Substitutions in a minibinder against a CHAD domain protein

The target was a CHAD domain superfamily protein from Pseudomonadaceae.

Target sequence: MLVDELIEQMVALEAELQACGKRLEARSDGEALHDLRVAVRRLRSILRPLRDLPDIGALEEVAAAVGHRSTSLRDTEVLIQELAARERPELGESRRQGLEAGYDALLAGPEWLLLRNALAAWPAICREARREGKLKGLGKHIRKELAKQRRKLGRELRDPNHDRHRLRVRIKRVRYAAEVYPDLSDLPDKAPKRLKEAQSALGDWHDCIQWLQRAGQEADLQPLCTAWRQALVDAEQRLDQALKPLLKAFPAD

Starting minibinder, 64 residues: MAEEEEEIRLKPLKKFLKSWKEFRKYKKKNGRKGDKNIKRIEKILKKLIKRHEEYLKKKKKKKK

The two are predicted to dock like this:
């Protein structure tokens, strides 16, 4: 039952990723890369609790490679949107040609080809692992791994010296795991809402950090730094406001 | 309980094996350590390809 459900989800993700790739190749809409990355993120969330089952979990590394290869492209798309919002669309336009070349490089790249081939083969790999008895108790295993992530989040939220970048990653992992394994995640009643709010605040904070770092390397962005420093201050305040209710939703044990 | 042995498409398995070997070479060339999963996946794929080839041999004998 669970194994069959995983196979069905992976087949569906294969089709979705193929469709996103075709949309990106054709430039048919501006959401193609975002949707591709959402699908890769969902794929990684399915596979992450399976990483110590190397037969079926090794695909996570392949999905991660595509995510990492596409990160700078997505960051540039978000920056272009920010520059337009700051009434500096000319700075975004100068970066658009790099996006076009980057889309082509991603789709022609070895990581994308590997992911497509791995997804096509994954059902057979998964069925073989089941035949060999390696997937007994898979639901209990996934629940246990997700519980480890929840406990790590609770500890990191209570650490007075927590690293905001690591906390952002942990929050995303816990939230997305609950989306793909709702029956195995055992989240407290208010946690899903608080995770979403905290993730949004951390995202705003992270974007400001990234834009300021990029301005240190790309001189034409320097005029925006005063506004981005103010936005960072505002984002830090909103983040503090979002983390307190999240901490309460993850009681200490 | 239904029989779990389904016909395995050989072409996707061979494509994955080829792509995985190329990915492994790329990771080594760029100073990233390979992990044991890389070698284990190659063994799994070779095993699946061999098992499928034996399945096809049995299927051809039955059609006679």
């Amino acid at each position: 039952m669970l194994v069959d459900e995983l196979i069905e989800q992976m087949v569906a993700l294969e089709a979705e990723l193929q469709a996103c790739g075709k949309r990106l190749e054709a430039r048919s809409d501006g959401e193609a890369l975002h949707d591709l990355r959402v699908a890769v993120r969902r794929l990684r969330s399915i596979l992450r609790p399976l990483r110590d089952l190397p037969d079926i979990g090794a695909l996570e590394e392949v999905a991660a490679a595509v995510g990492h290869r596409s990160t700078s492209l997505r960051d540039t798309e978000v920056l272009i949107q920010e520059l337009a919002a700051r009434e500096r669309p000319e700075l975004g336009e100068s970066r658009r040609q790099g996006l076009e070349a980057g889309y082509d490089a991603l789709l022609a790249g070895p990581e994308w080809l590997l992911l497509r081939n791995a997804l096509a083969a994954w059902p057979a790999i998964c069925r073989e692992a089941r035949r060999e008895g390696k997937l007994k108790g898979l639901g209990k295993h996934i629940r246990k791994e997700l519980a480890k992530q929840r406990r790590k989040l609770g500890r990191e939220l209570r650490d007075p010296n927590h690293d905001r970048h690591r906390l952002r990653v942990r929050i995303k992992r816990v939230r997305y795991a609950a989306e793909v394994y709702p029956d195995l995640s055992d989240l407290p009643d208010k946690a899903p809402k608080r995770l979403k709010e905290a993730q949004s605040a951390l995202g705003d904070w992270h974007d400001c950090i990234q834009w300021l770092q990029r301005a240190g390397q790309e001189a034409d962005l320097q005029p925006l730094c005063t506004a981005w420093r103010q936005a960072l201050v505002d984002a830090e305040q909103r983040l503090d406001q979002a983390l307190k209710p999240l901490l309460k939703a993850f009681p200490a044990d | 309980m239904a029989e779990e042995e389904e016909e395995i498409r050989l072409k996707p398995l061979k494509k994955f094996l080829k792509s995985w070997k190329e990915f492994r070479k790329y990771k080594k060339k760029n100073g990233r350590k390979g992990d044991k999963n890389i070698k284990r996946i190659e063994k799994i794929l070779k095993k699946l390809i061999k098992r499928h080839e034996e399945y096809l041999k049995k299927k051809k004998k039955k059609k006679k």

All structures and outcomes described here were computed, and no affinity was measured.

The first design was E5→D + I41→M. Binder E5 had grazed target R131, and I41, in the second helix, had rested against target A58. Predicted binding after these substitutions was essentially unchanged, and the starting design was kept. D5 made no lasting contact, while M41 brushed target D55, A58 and I125. One hydrophobic side chain seemed to serve about as well as the other there.

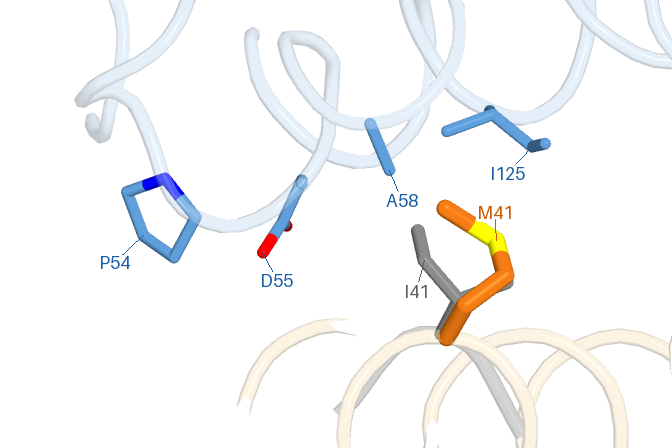
I41→M beside target P54, D55, A58 and I125, with the old side chain in gray, the new one in orange and target residues in blue. In every panel, a dashed line is a polar contact in that particular model; a bond that most other predictions lack is treated as absent in the text.

Next came L45→F + K47→I in the second helix, where L45 had leaned on target I125 and K47 had formed a salt bridge with target E132. Set against the starting design, this variant was predicted to be a much weaker binder and was dropped. It could not be placed reliably on the target. Crowding by the ring or loss of the charge pair could have been responsible.

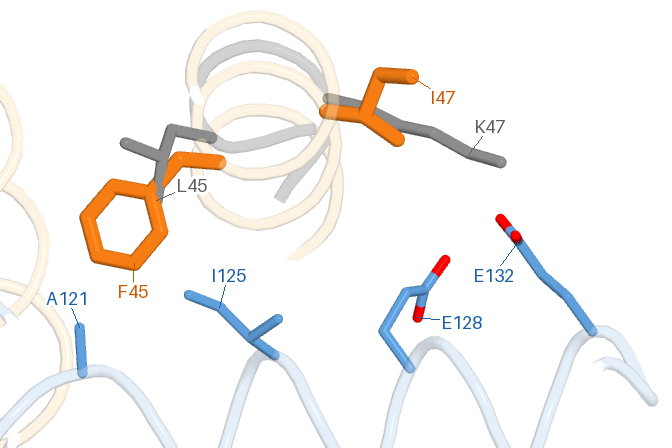
L45→F + K47→I laid onto the earlier pose, with target A121, I125, E128 and E132.

F23→Y altered a first-helix residue that had lain against target A65 and L114. With it introduced, the predicted affinity rose, making this the best design so far. Y23 kept target L114 and exchanged A65 for P110 and E111. Binder L13 gained target A121 and I125, although several contacts lapsed, including the salt bridge from binder K27 to target E61. Tyrosine probably suited this spot by offering a ring to the leucine and proline while its hydroxyl tolerated polar surroundings.

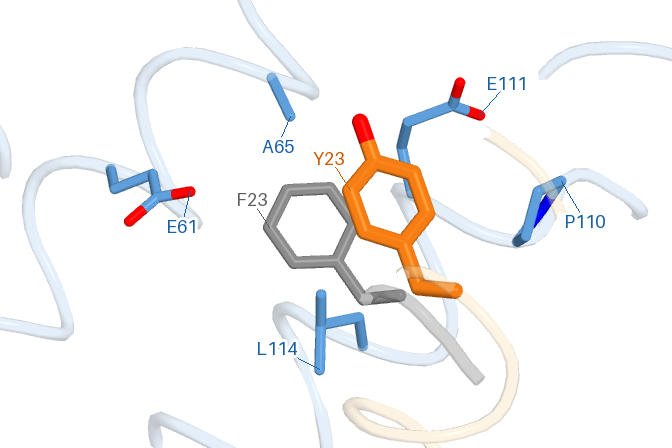
F23→Y with target E61, A65, P110, E111 and L114.

L48→F replaced a second-helix leucine that had only skimmed target A124 and E128. The resulting binder was predicted to be far looser than the best design so far, and L48 stayed. No dependable binding arrangement emerged. The leucine's light contact evidently did not guarantee room for a rigid ring in this setting.

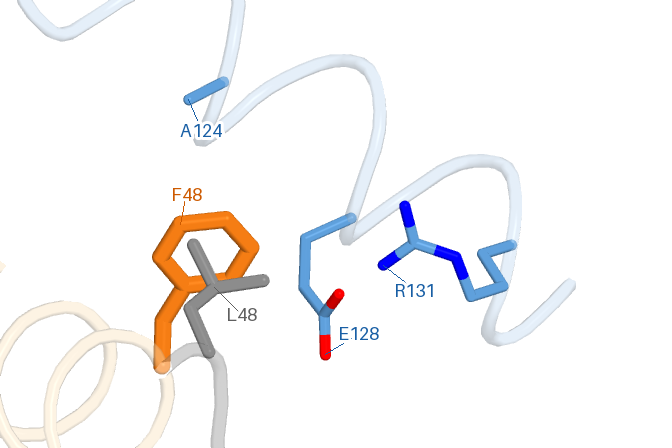
L48→F with target A124, E128 and R131.

The same substitution returned in I44→S + K47→R + L48→F. Binder I44 had touched target D55 and E128, K47 had paired with E132 near the like-charged K134, and L48 had lightly met A124 and E128. Modelled binding was reduced, and the design was set aside. S44 hydrogen-bonded to target D55, R47 made a salt bridge with D55, and F48 settled against A124, I125 and E128. The smaller serine may have helped accommodate the ring, at the cost of isoleucine's nonpolar surface.

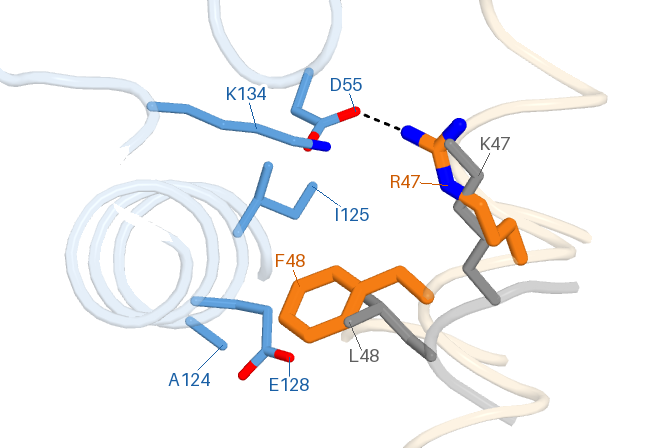
K47→R and L48→F with target D55, A124, I125, E128 and K134, the old binder laid onto the new pose.

L13→M + F16→Y + R51→W involved both helices. Binder L13 had touched target A121 and I125, F16 had covered L114, N117, A118, A121 and I125, and R51 had paired with E128 while lying against R131. The variant was computed to be a much weaker binder than the best design so far and was not kept. M13 and Y16 both lacked the I125 contact, and W51 touched E128 without a salt bridge. Thinner packing and the missing charge were plausible causes, but their shares could not be separated.

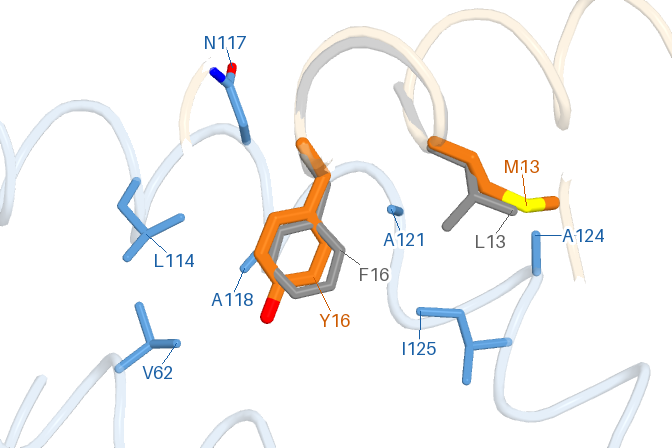
F16→Y and L13→M with target V62, L114, N117, A118, A121, A124 and I125.

In Y26→M + K47→L + R51→Y, the old binder residues had met target P110, E132 and E128 respectively, the latter two through salt bridges. With these substitutions, predicted affinity fell sharply, and they were discarded. The model found no convincing placement. Removing positive charges facing the target's glutamates was a likely cost, though losing the ring against P110 may also have mattered.

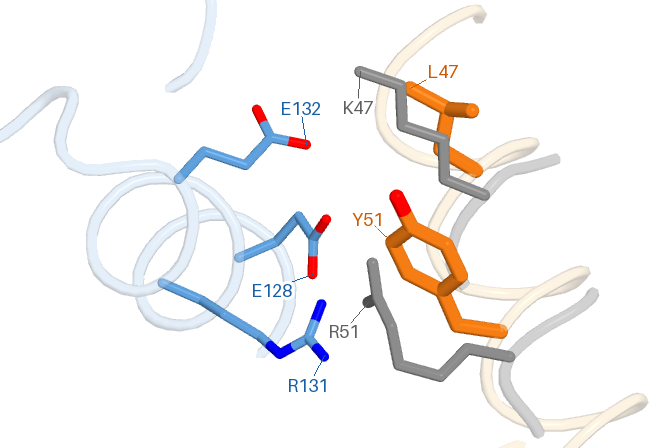
R51→Y and K47→L laid onto the earlier pose, with target E128, R131 and E132.

K15→L + W20→M followed in the first helix. K15 had touched target N117 and shared a backbone hydrogen bond with it, and W20 had spanned target A58 and L114. This binder was predicted to be looser than the best design so far, which remained in place. L15 kept only the hydrogen bond, and M20 kept only L114. Binder L13 lost target I125 while L45 and L48 gained it, so the contacts gave no clear explanation.

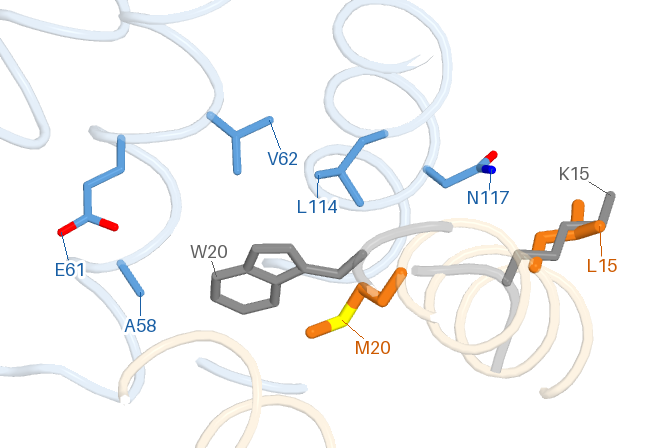
W20→M and K15→L with target A58, E61, V62, L114 and N117.

F16→K exchanged the binder ring that had covered target L114, N117, A118, A121 and I125. Predicted binding was greatly reduced, and F16 was retained. The variant had no reliable position on the target. Lysine presumably both forfeited the broad aromatic contact and brought a charge onto a largely nonpolar patch with no acid to balance it.

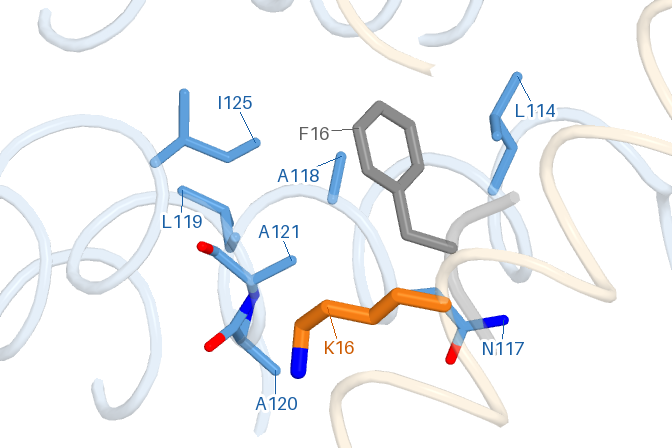
F16→K laid onto the earlier pose, with target L114, N117, A118, A121 and I125.

The next design was S19→K + R40→K + R51→N. Binder S19 had sat against target L113 and L114 and hydrogen-bonded to N117, R40 had touched P54, and R51 had paired with E128. Against the best design so far, it was a far weaker binder in the prediction and was dropped. Its placement was too uncertain to read contacts from. Lysine may have been too long for the serine's niche, and asparagine could not replace a salt bridge.

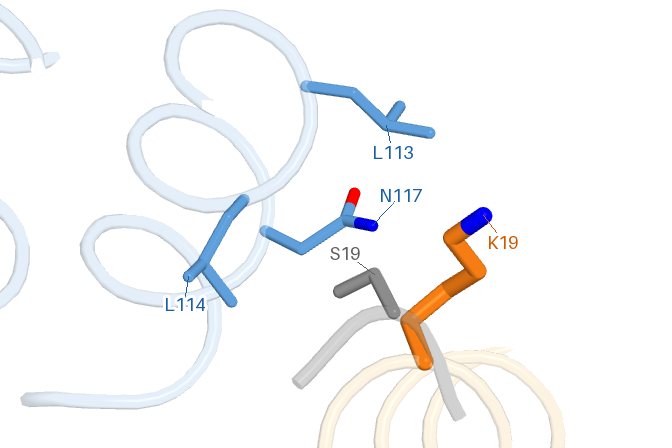
S19→K laid onto the earlier pose, with target L113, L114 and N117.

W20→L + N37→S + I41→Q came next. Binder W20 had touched target A58 and L114, N37 had touched A58, and I41 had touched I125. With the three introduced, computed affinity rose, and this became the best design so far. L20 kept L114, S37 hydrogen-bonded to target E61, and Q41 moved against A58. Binder L45 and L48 took up target I125 as L13 left it. Neutral polar groups may have suited the acid-flanked surface around A58, although no substitution was isolated.

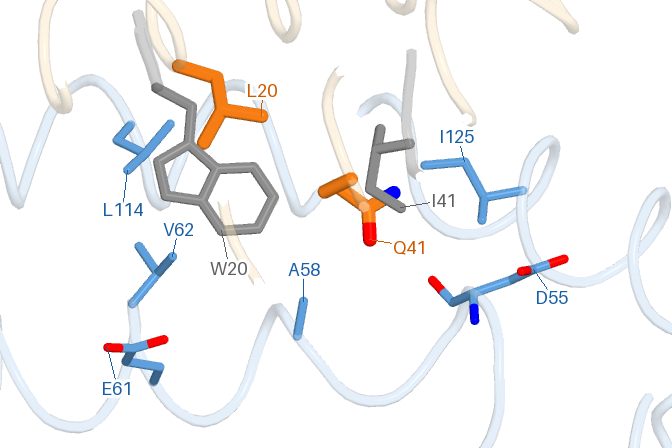
W20→L and I41→Q with target D55, A58, E61, V62, L114 and I125.

R9→N + F16→Y paired a binder position lacking steady contact with the ring over target L114, N117, A118, A121 and I125. The result was predicted to bind more tightly and replaced the best design so far. N9 made no steady contact either, Y16 preserved the whole footprint, and binder L13 regained target A121. The contacts did little to explain the gain. They did suggest that tyrosine could fit here, so its earlier showing probably depended on the accompanying substitutions or the surrounding sequence.

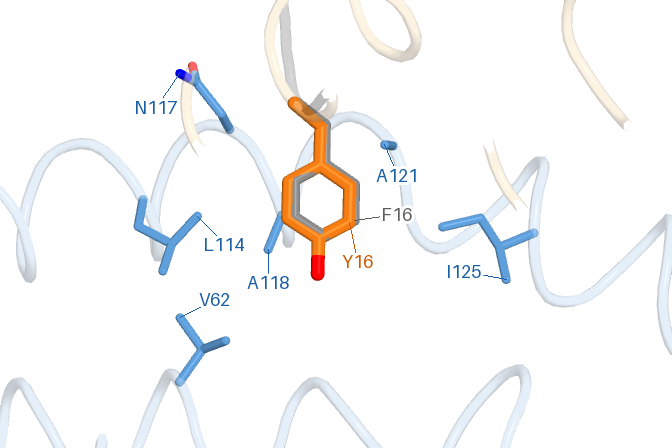
F16→Y with target V62, L114, N117, A118, A121 and I125.

In E6→G + K15→N + R51→K, binder E6 had been clear of the target, K15 had brushed target N117, and R51 had paired with E128 beside R131. Modelled binding was about the same, and the substitutions were not carried forward. G6 stayed clear, N15 met N117 with a backbone hydrogen bond, and K51 formed salt bridges with E128 and E132. Unlike the earlier replacements at 51, lysine preserved the charge, which was probably why it was tolerated.

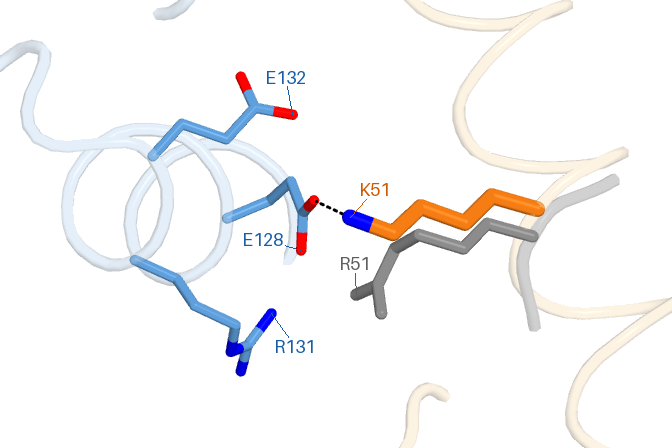
R51→K with target E128, R131 and E132.

K14→Q + S37→H + Q41→K was then evaluated. Binder K14 had made no steady contact, S37 had hydrogen-bonded to target E61, and Q41 had lain against A58 while bonding to the backbone of D55. The variant was a weaker predicted binder than the best design so far and was left behind. Q14 remained free and H37 only grazed E61. K41 paired with E61 and bonded to the backbone of A58, which apparently did not make up for the original hydrogen bonds.

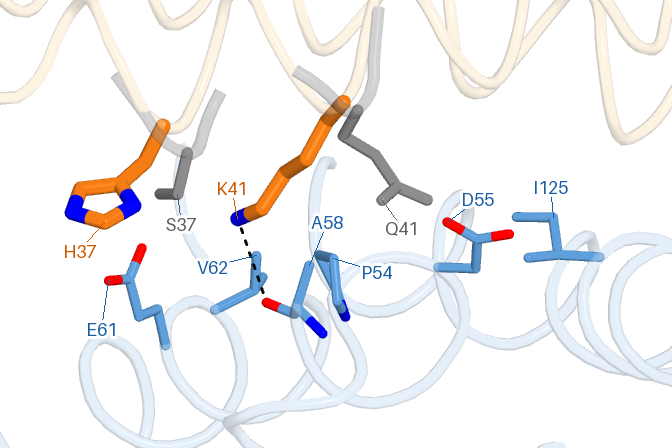
Q41→K and S37→H with target P54, D55, A58, E61, V62 and I125.

E5→T revisited the binder residue that grazed target R131. Predicted affinity held steady, and the best design so far was kept. T5 made the same faint contact, suggesting that this peripheral charge contributed little.

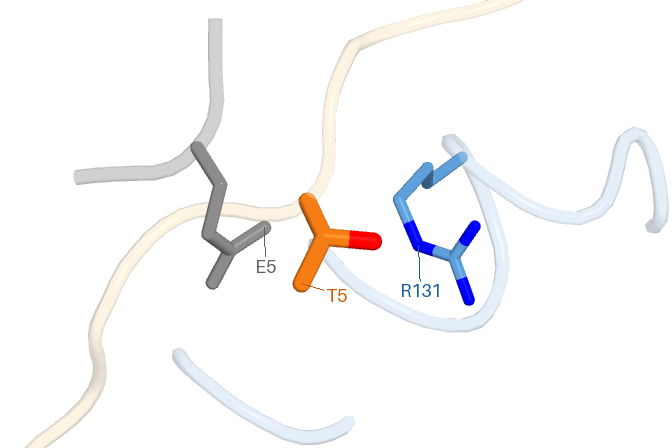
E5→T with target R131.

The following design was P12→R + R24→M + K47→R. Binder P12 had touched target A120, while R24 and, by this stage, K47 had no steady partner. It was predicted to bind more tightly and became the best design so far. R12 extended across target A120 and A121, M24 stayed free, and R47 formed salt bridges with D55 and E132 despite the nearby K134. Binder N9 also reached target A124. Arginine's reach and the removal of a proline from the first helix could both have helped.

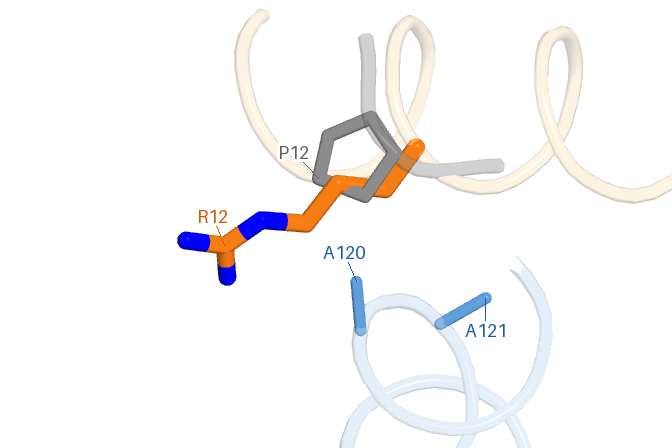
P12→R with target A120 and A121.

Y16→W + Q41→E altered the binder ring spanning target L114 to I125 and the glutamine bonded to the backbone of target D55. Predicted binding was much reduced, and neither substitution was kept. W16 lost L114, and E41 stayed against A58 without the hydrogen bond. The larger ring may have fitted poorly, while glutamate could not donate that bond and put a negative charge near target D55 and E61.

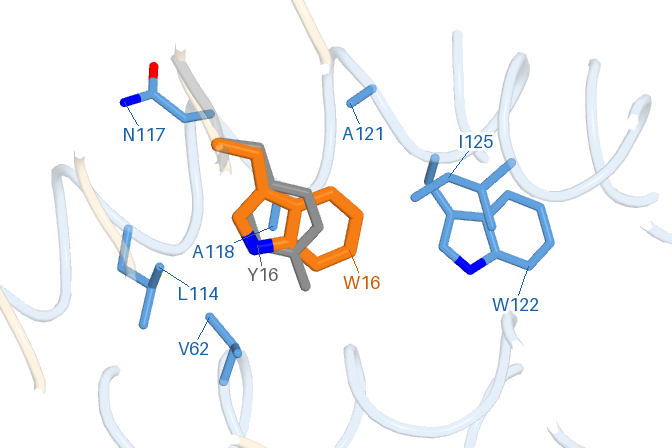
Y16→W with target V62, L114, N117, A118, A121, W122 and I125.

The best design overall carried R9→N + P12→R + F16→Y + W20→L + F23→Y + R24→M + N37→S + I41→Q + K47→R. It was predicted to bind far better than the starting design, with a confidently modelled interface.

Final sequence: MAEEEEEINLKRLKKYLKSLKEYMKYKKKNGRKGDKSIKRQEKILKRLIKRHEEYLKKKKKKKK

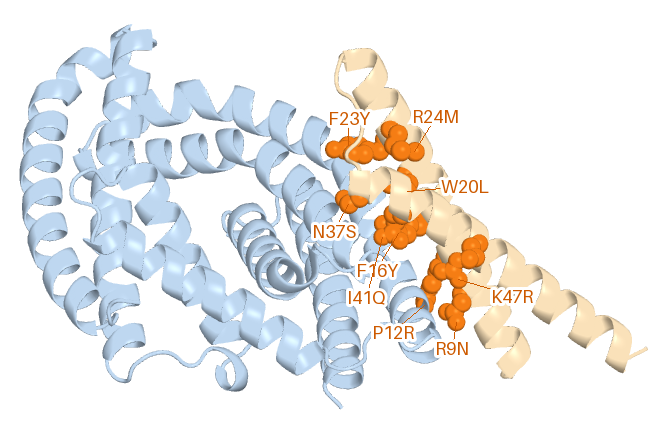
The final complex, with the target in pale blue, the binder in pale orange and side chains that differ from the start as orange spheres.

For this target, the predictions favored phenylalanine or tyrosine at binder position 16, covering the patch from target L114 to I125, and tyrosine at 23 against P110, E111 and L114. Around those rings they favored R12 over target A120 and A121, a small S19 by N117, L20 against L114, and leucines at 13, 45 and 48 against I125. The second helix did best with neutral hydrogen-bonding residues at 37 and 41, facing target E61 and the D55 backbone, and positive charges at 47 and 51, facing D55, E128 and E132.

The clearest things to avoid were lysine at binder position 16 and phenylalanine at 48, each tested alone. The predictions also disfavored tryptophan at 16, lysine at 19, a ring at 45, either charge at 41 and uncharged residues at 47 or 51, though that evidence came only from combined substitutions.